# Mutations in a minibinder against an HTH arsR-type domain-containing protein

The target is an HTH arsR-type domain-containing protein from Candidatus Lokiarchaeota archaeon.

Target sequence: MEESKKDKIRLIKKQFRKNTIYKFLQENMEIIANEDRFLILNLLNEKPCLLSDIEEALKKSQPSISHHLRILEKQNLIESNQKGKFKEYSISKQSFEKLLSIWNQWFHEIRLKDF

Starting binder sequence: MSEAEEAEFDFDIFVELFREVFGIEGDRSVLRVLFEAAYSSKTPEQRRRLRRNMQEMVRELREA

In silico complex, binder last:
């Protein structure tokens, strides 16, 4: 590989890892690239659900589901509303659409920067 | 290779790239959804460039 081409790749790698977009992706990919959390997001994308609805759909223990919901809510990927004595969870459409948009941009920029 | 075989080859490279870039083992079925969201709209030439770019980045990240 030519030295100038190798230097360009190193610069792109360094810029990407320190870039705000990369840091945003890294935080969100760690959360989303989990089978259980991804299934929860897909369920909530169809309709808001109670904890019991999610538990029934995924056939996982309530502590496991509650753990995942806390992670998703802390990252602002889902929201909750109190309905009587139960919480109803829903996807944060704005946050999820932002994540997918930045993900697609990342794919595109990798191609463009590697010339 | 067929278009489907090329897409699967590129997906396997993407799985490796994801591991090297993010330092985590992502769930393969989730990674396929993420890959397809961006890959499906690309022309064959864009897909060939993407393959080369991904292979280069995997190699460079392993050397670091």
């Amino acid at each position: 590989m030519e030295e100038s081409k190798k230097d360009k790749i190193r610069l792109i790698k360094k810029q990407f890892r320190k870039n705000t977009i990369y840091k945003f992706l890294q935080e969100n990919m760690e959360i989303i690239a989990n089978e259980d959390r991804f299934l929860i997001l897909n369920l909530l994308n169809e309709k808001p659900c109670l904890l019991s609805d999610i538990e029934e759909a995924l056939k996982k223990s309530q502590p496991s589901i509650s753990h995942h919901l806390r992670i998703l809510e802390k990252q602002n990927l889902i929201e909750s509303n109190q309905k009587g004595k139960f919480k109803e969870y829903s996807i944060s459409k704005q946050s999820f659409e932002k994540l997918l948009s930045i993900w697609n941009q990342w794919f595109h920029e990798i191609r463009l920067k590697d010339f | 290779m067929s278009e489907a075989e090329e897409a699967e080859f590129d997906f396997d490279i993407f799985v490796e790239l994801f591991r090297e870039v993010f330092g985590i083992e992502g769930d393969r079925s989730v990674l396929r959804v993420l890959f397809e969201a961006a890959y499906s709209s690309k022309t064959p030439e864009q897909r060939r460039r993407l393959r080369r770019n991904m292979q280069e980045m995997v190699r460079e990240l392993r050397e670091a």

All structures and effects reported here are predictions from a structural model, and none has been verified by experiment.

## 1. F14Y

F14, in the binder's first helix, rests against target W103 and F107. With F14Y, the modelled complex seems more loosely bound. No reliable binding mode emerges, possibly because the added hydroxyl is crowded or lacks a polar partner among these aromatic rings. The starting design remains the parent sequence.

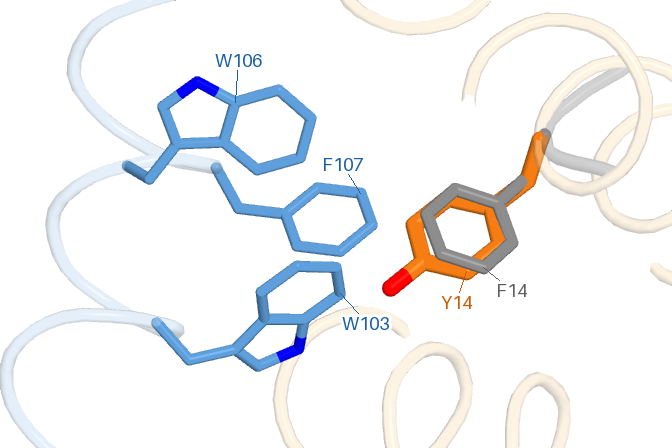
F14Y overlaid on the parent's pose near target W103, W106 and F107, with the old side chain in gray, the new one in orange and target residues in blue. Here and below, any dashes link polar atoms that lie close in one sampled model; the text follows the consensus of the predictions, so the two can differ.

## 2. R59Q

R59, in the binder's third helix, has no stable contact with the target. When R59Q is introduced, predicted binding is essentially unchanged. Q59 finds no lasting partner either, suggesting that the charge here matters little, although binder F35 loses its contact with target F107. The mutation is not retained.

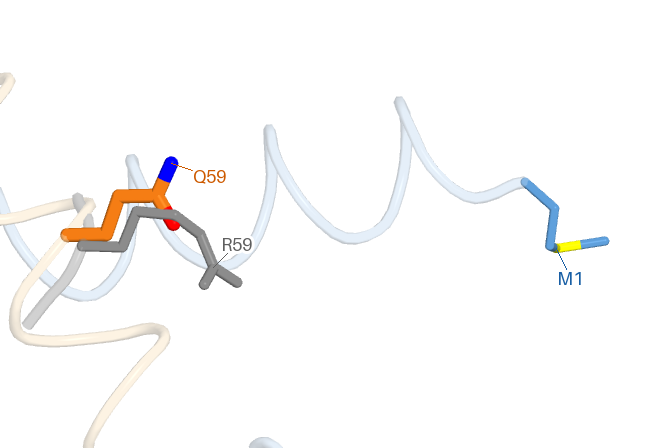
R59Q with target M1.

## 3. V30A

V30, in the binder's second helix, touches target I32, A33 and F38. Modeling suggests that, upon V30A, the binder loses affinity. Its placement becomes uncertain, and alanine is probably too short to fill this nonpolar space. V30 stays.

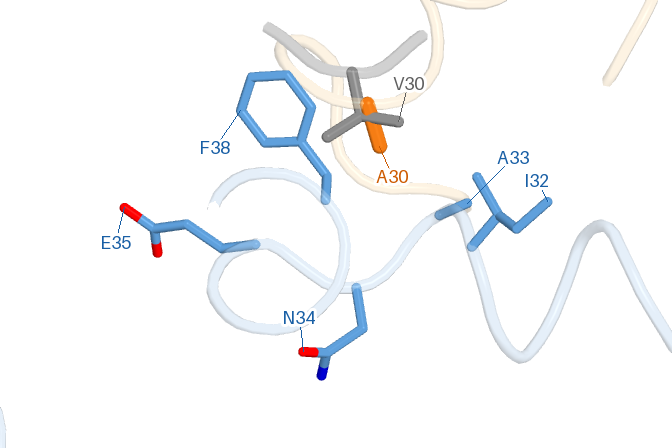
V30A with target I32, A33, N34, E35 and F38.

## 4. A38N

A38, further along the binder's second helix, lies against target N104 and F107. With A38N, the predicted complex seems more tightly bound.

N38 keeps the F107 contact and forms hydrogen bonds to target N104 and H108. Its amide likely helps by engaging polar groups at the edge of the aromatic patch, which a methyl group cannot do. Elsewhere, binder D27 gains a hydrogen bond to the backbone of target E35, while binder L61 loses touch with target K13. This candidate becomes the parent sequence.

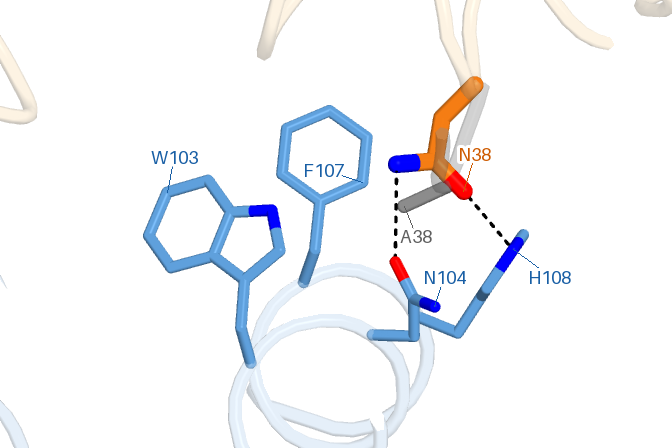
A38N with target W103, N104, F107 and H108.

## 5. F22S+N38K

F22, in the binder's first helix, contacts target L25, Q26, M29, W103 and W106, with a backbone hydrogen bond to Q26. Binder N38 bonds to target N104 and H108 and touches F107. When F22S+N38K is introduced, predicted binding is greatly weakened.

The model cannot place this candidate reliably. Serine removes a large hydrophobic surface, and lysine cannot reproduce the amide's hydrogen-bond geometry, so either could be responsible. The parent sequence is kept.

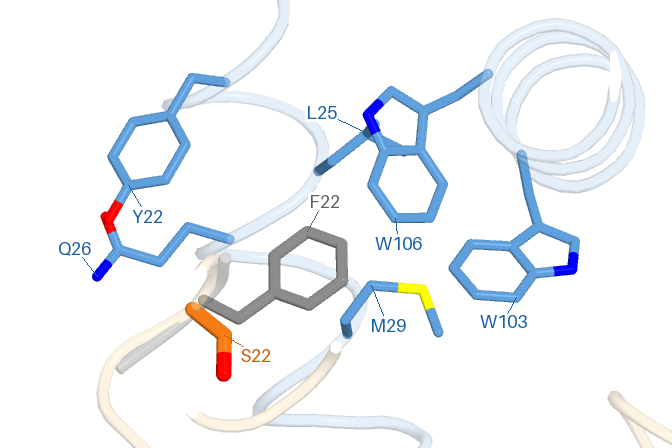
F22S overlaid on the parent's pose near target Y22, L25, Q26, M29, W103 and W106.

## 6. V21I+V30M

V21, in the binder's first helix, touches target W106 and makes a backbone hydrogen bond to target Y22. Binder V30 sits against target A33 and F38. Modeling suggests that, upon V21I+V30M, the binder loses much of its affinity.

No dependable arrangement is found. Both replacements are larger and may overfill snug sites, though their effects cannot be separated. Together with V30A, this hints that valine is about the size position 30 accommodates. Both valines stay.

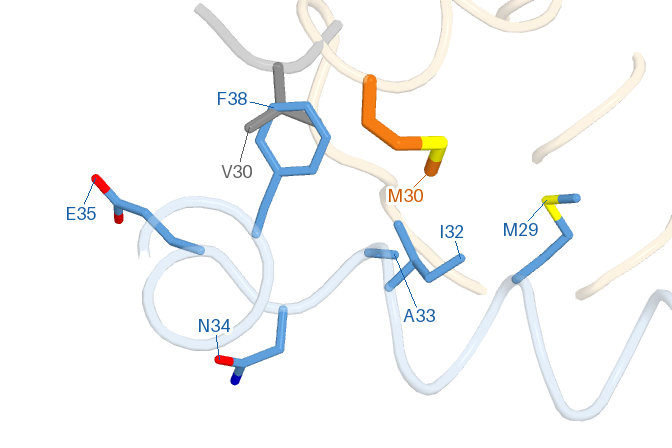
V30M with target M29, I32, A33, N34, E35 and F38.

## 7. E45S

E45, early in the binder's third helix, makes no persistent target contact. With E45S, the modelled complex seems just as tightly bound. S45 also stays clear of the target, which probably explains the tolerance. A contact between binder L50 and target F107 disappears without evident cost. The parent sequence is unchanged.

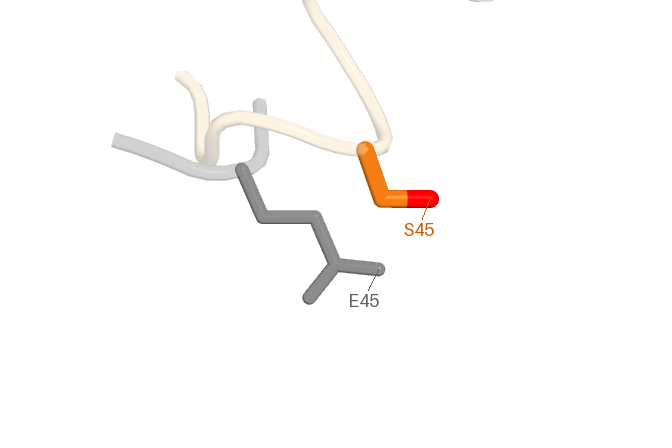
E45S, with no target residue close enough to be drawn.

## 8. L34V+N53W

L34, in the binder's second helix, leans on target W103, and N53, in its third, touches target F115. When L34V+N53W is introduced, predicted binding is sharply weakened.

The binder has no well-defined position. Valine has less reach and favors helices less than leucine, while tryptophan may be too bulky beside the target's C-terminal segment. Neither effect is isolated, and the pair is dropped.

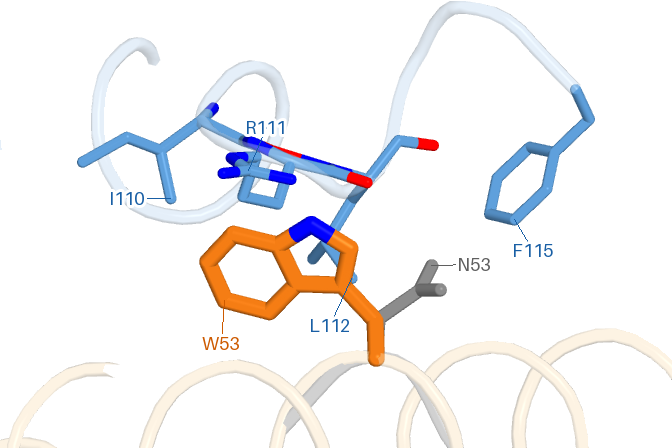
N53W overlaid on the parent's pose near target I110, R111, L112 and F115.

## 9. F14L+N53L

Binder F14 contacts target W103 and F107, and binder N53 contacts target F115. Modeling suggests that, upon F14L+N53L, the binder loses a great deal of affinity.

The prediction does not settle on a binding mode. Leucine gives up ring-to-ring packing at position 14. At position 53 it removes an amide, and in the starting design N53 hydrogen-bonds to the backbone of target I110. Either loss may matter, and neither mutation is carried forward.

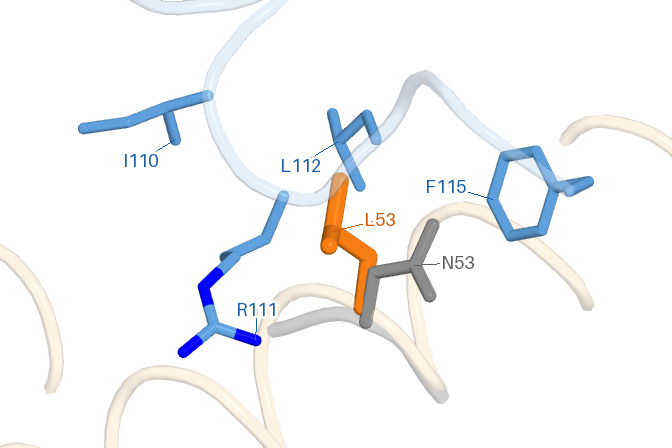
N53L overlaid on the parent's pose near target I110, R111, L112 and F115.

## 10. L34P

Binder L34 meets target W103 from the middle of the second helix. With L34P, the predicted complex seems far more loosely bound, and its geometry is uncertain. Proline lacks both leucine's reach and a backbone NH, so it probably distorts the helix that also carries binder V30 and N38. L34 stays.

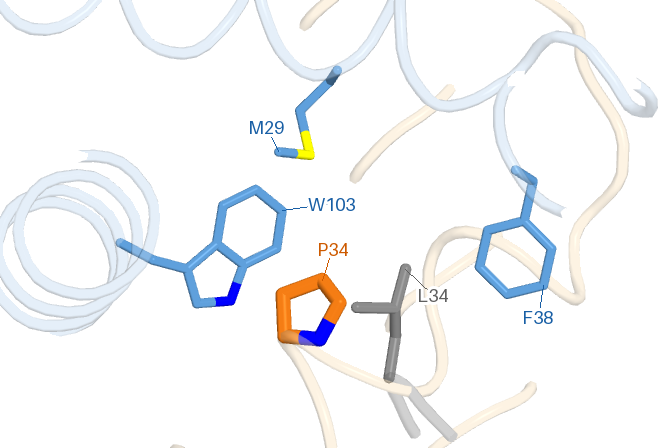
L34P with target M29, F38 and W103.

## 11. L34Y

This candidate replaces the same binder leucine, next to target W103, with tyrosine. When L34Y is introduced, predicted binding is weakened. No trustworthy interface is obtained. Although tyrosine could in principle stack with tryptophan, its rigid ring and hydroxyl may fit poorly in a space suited to leucine. The parent sequence is kept.

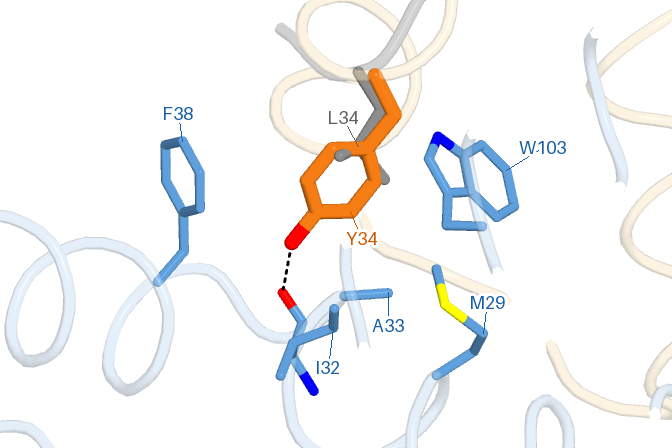
L34Y with target M29, I32, A33, F38 and W103.

## 12. N38A+N53M

Binder N38 hydrogen-bonds to target N104 and H108 and touches F107, while binder N53 lies against target F115. Modeling suggests that, upon N38A+N53M, the binder suffers a large loss of affinity.

The candidate cannot be positioned with confidence. Alanine forfeits the side-chain bonds at position 38, but the starting design has a defined interface with A38 and differs from this candidate only at position 53. Methionine therefore probably contributes to the loss. Both asparagines stay.

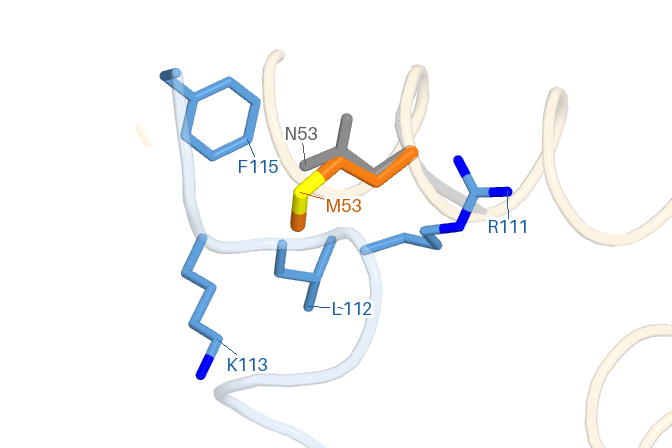
N53M overlaid on the parent's pose near target R111, L112, K113 and F115.

## 13. F22D

Binder F22 occupies the largely hydrophobic site formed by target L25, Q26, M29, W103 and W106. With F22D, the modelled complex seems more loosely bound.

The binder adopts a different pose, in which D22 hydrogen-bonds to target Q105. Burying a carboxylate in the original site would be costly, and the new bond apparently does not make up for the ring's packing. F22 is retained.

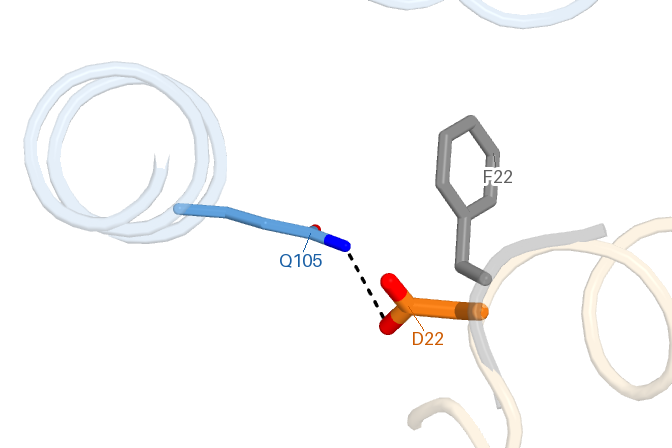
F22D with target Q105, the old binder overlaid on the new pose.

## 14. L34Q

Here binder L34, which contacts target W103, becomes glutamine. When L34Q is introduced, predicted binding is strongly weakened, leaving no reliable pose. Glutamine is similar in size and suits helices, so its polarity is the likely problem. Taken with the other replacements, this suggests that the site needs both leucine's shape and its hydrophobicity. The mutation is dropped.

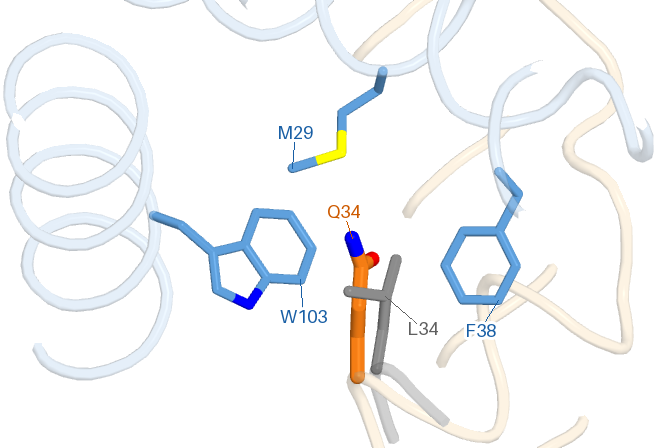
L34Q with target M29, F38 and W103.

## 15. I24V+E60L

I24, in the loop after the binder's first helix, touches target E30. E60, late in its third helix, forms a salt bridge with target R111. Modeling suggests that, upon I24V+E60L, the binder gains a great deal of affinity.

V24 keeps the E30 contact, while L60 trades the salt bridge for hydrophobic contacts with target I9, I12 and F115. Binder R49 gains a salt bridge to target D114, and binder M57 meets target K113, although binder R59 now lies near the like-charged target K5. Anchoring the third helix on a nonpolar patch is a plausible explanation, but neither mutation is tested alone. Both enter the parent sequence.

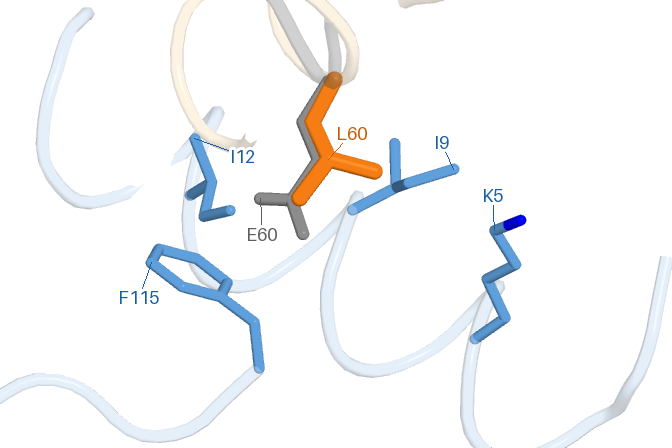
E60L with target K5, I9, I12 and F115, the old binder overlaid on the new pose.

## 16. K42Y

K42, in the loop between the binder's second and third helices, touches target R111, bringing two positive charges together. With K42Y, the predicted complex seems more tightly bound.

Y42 lies against target F107, H108 and R111 and hydrogen-bonds to H108. Binder N38 also touches H108 and regains its hydrogen bond to it. Tyrosine probably helps by removing the repulsion while offering a ring and a polar group to this mixed surface. This candidate becomes the parent sequence.

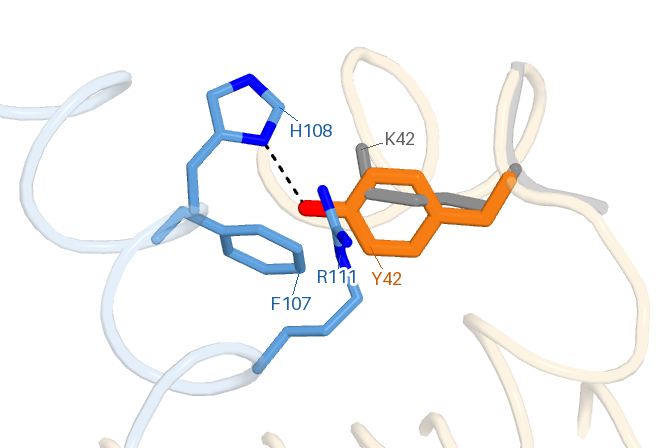
K42Y with target F107, H108 and R111.

## 17. L31V

L31, in the binder's second helix, only grazes target A33. When L31V is introduced, predicted binding is essentially unchanged.

V31 has no stable target contact, suggesting that this position is peripheral. Binder F14 gains a contact with target W106 and binder L34 a backbone hydrogen bond to target W103, while binder M57 loses touch with target I110. The mutation is not retained.

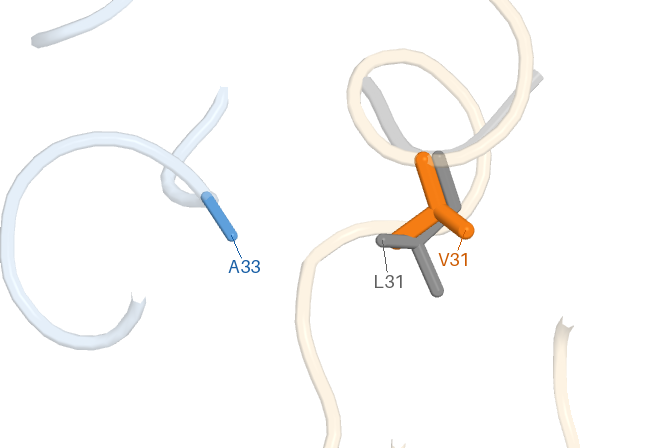
L31V with target A33.

## Final design and what the predictions favor

The best design carries I24V+A38N+K42Y+E60L. It is predicted to bind far more tightly than the starting design, through a confidently modelled interface.

Final binder sequence: MSEAEEAEFDFDIFVELFREVFGVEGDRSVLRVLFEANYSSYTPEQRRRLRRNMQEMVRLLREA

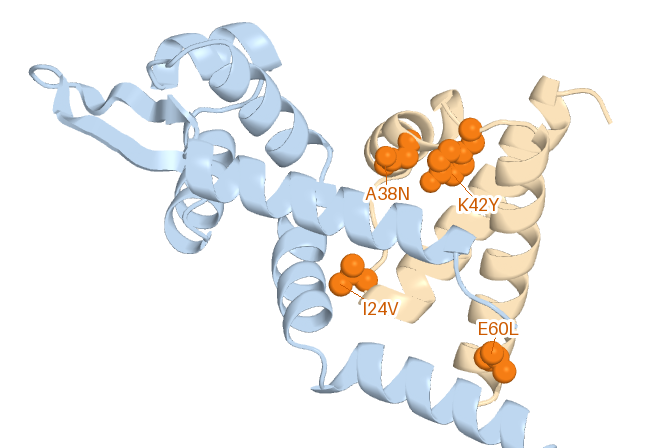
The final complex, with the target in pale blue, the binder in pale orange and side chains that differ from the start as orange spheres.

The predictions favor a closely fitted hydrophobic center against target M29, A33, F38, W103, W106 and F107. The binder supplies phenylalanines at positions 14, 18 and 22, valine at 30 and leucine at 34, although F18 is never varied.

Around this center, they favor side chains that can both pack and hydrogen-bond: binder N38 at target N104 and H108, and binder Y42 at target F107, H108 and R111. Binder N53, which in the final design bonds to the backbone of target I110, R111 and K113, appears worth keeping. A hydrophobic residue at binder position 60 seems to suit target I9, I12 and F115, though its evidence is shared with I24V. Binder positions 31, 45 and 59 tolerate the substitutions tried.

The predictions argue against polar groups at binder positions 14, 22 and 34, resizing V30, proline within the second helix, and a positive charge beside target R111 at position 42. Hydrophobic replacements for N53 also appear unfavorable, although each is tested alongside another mutation.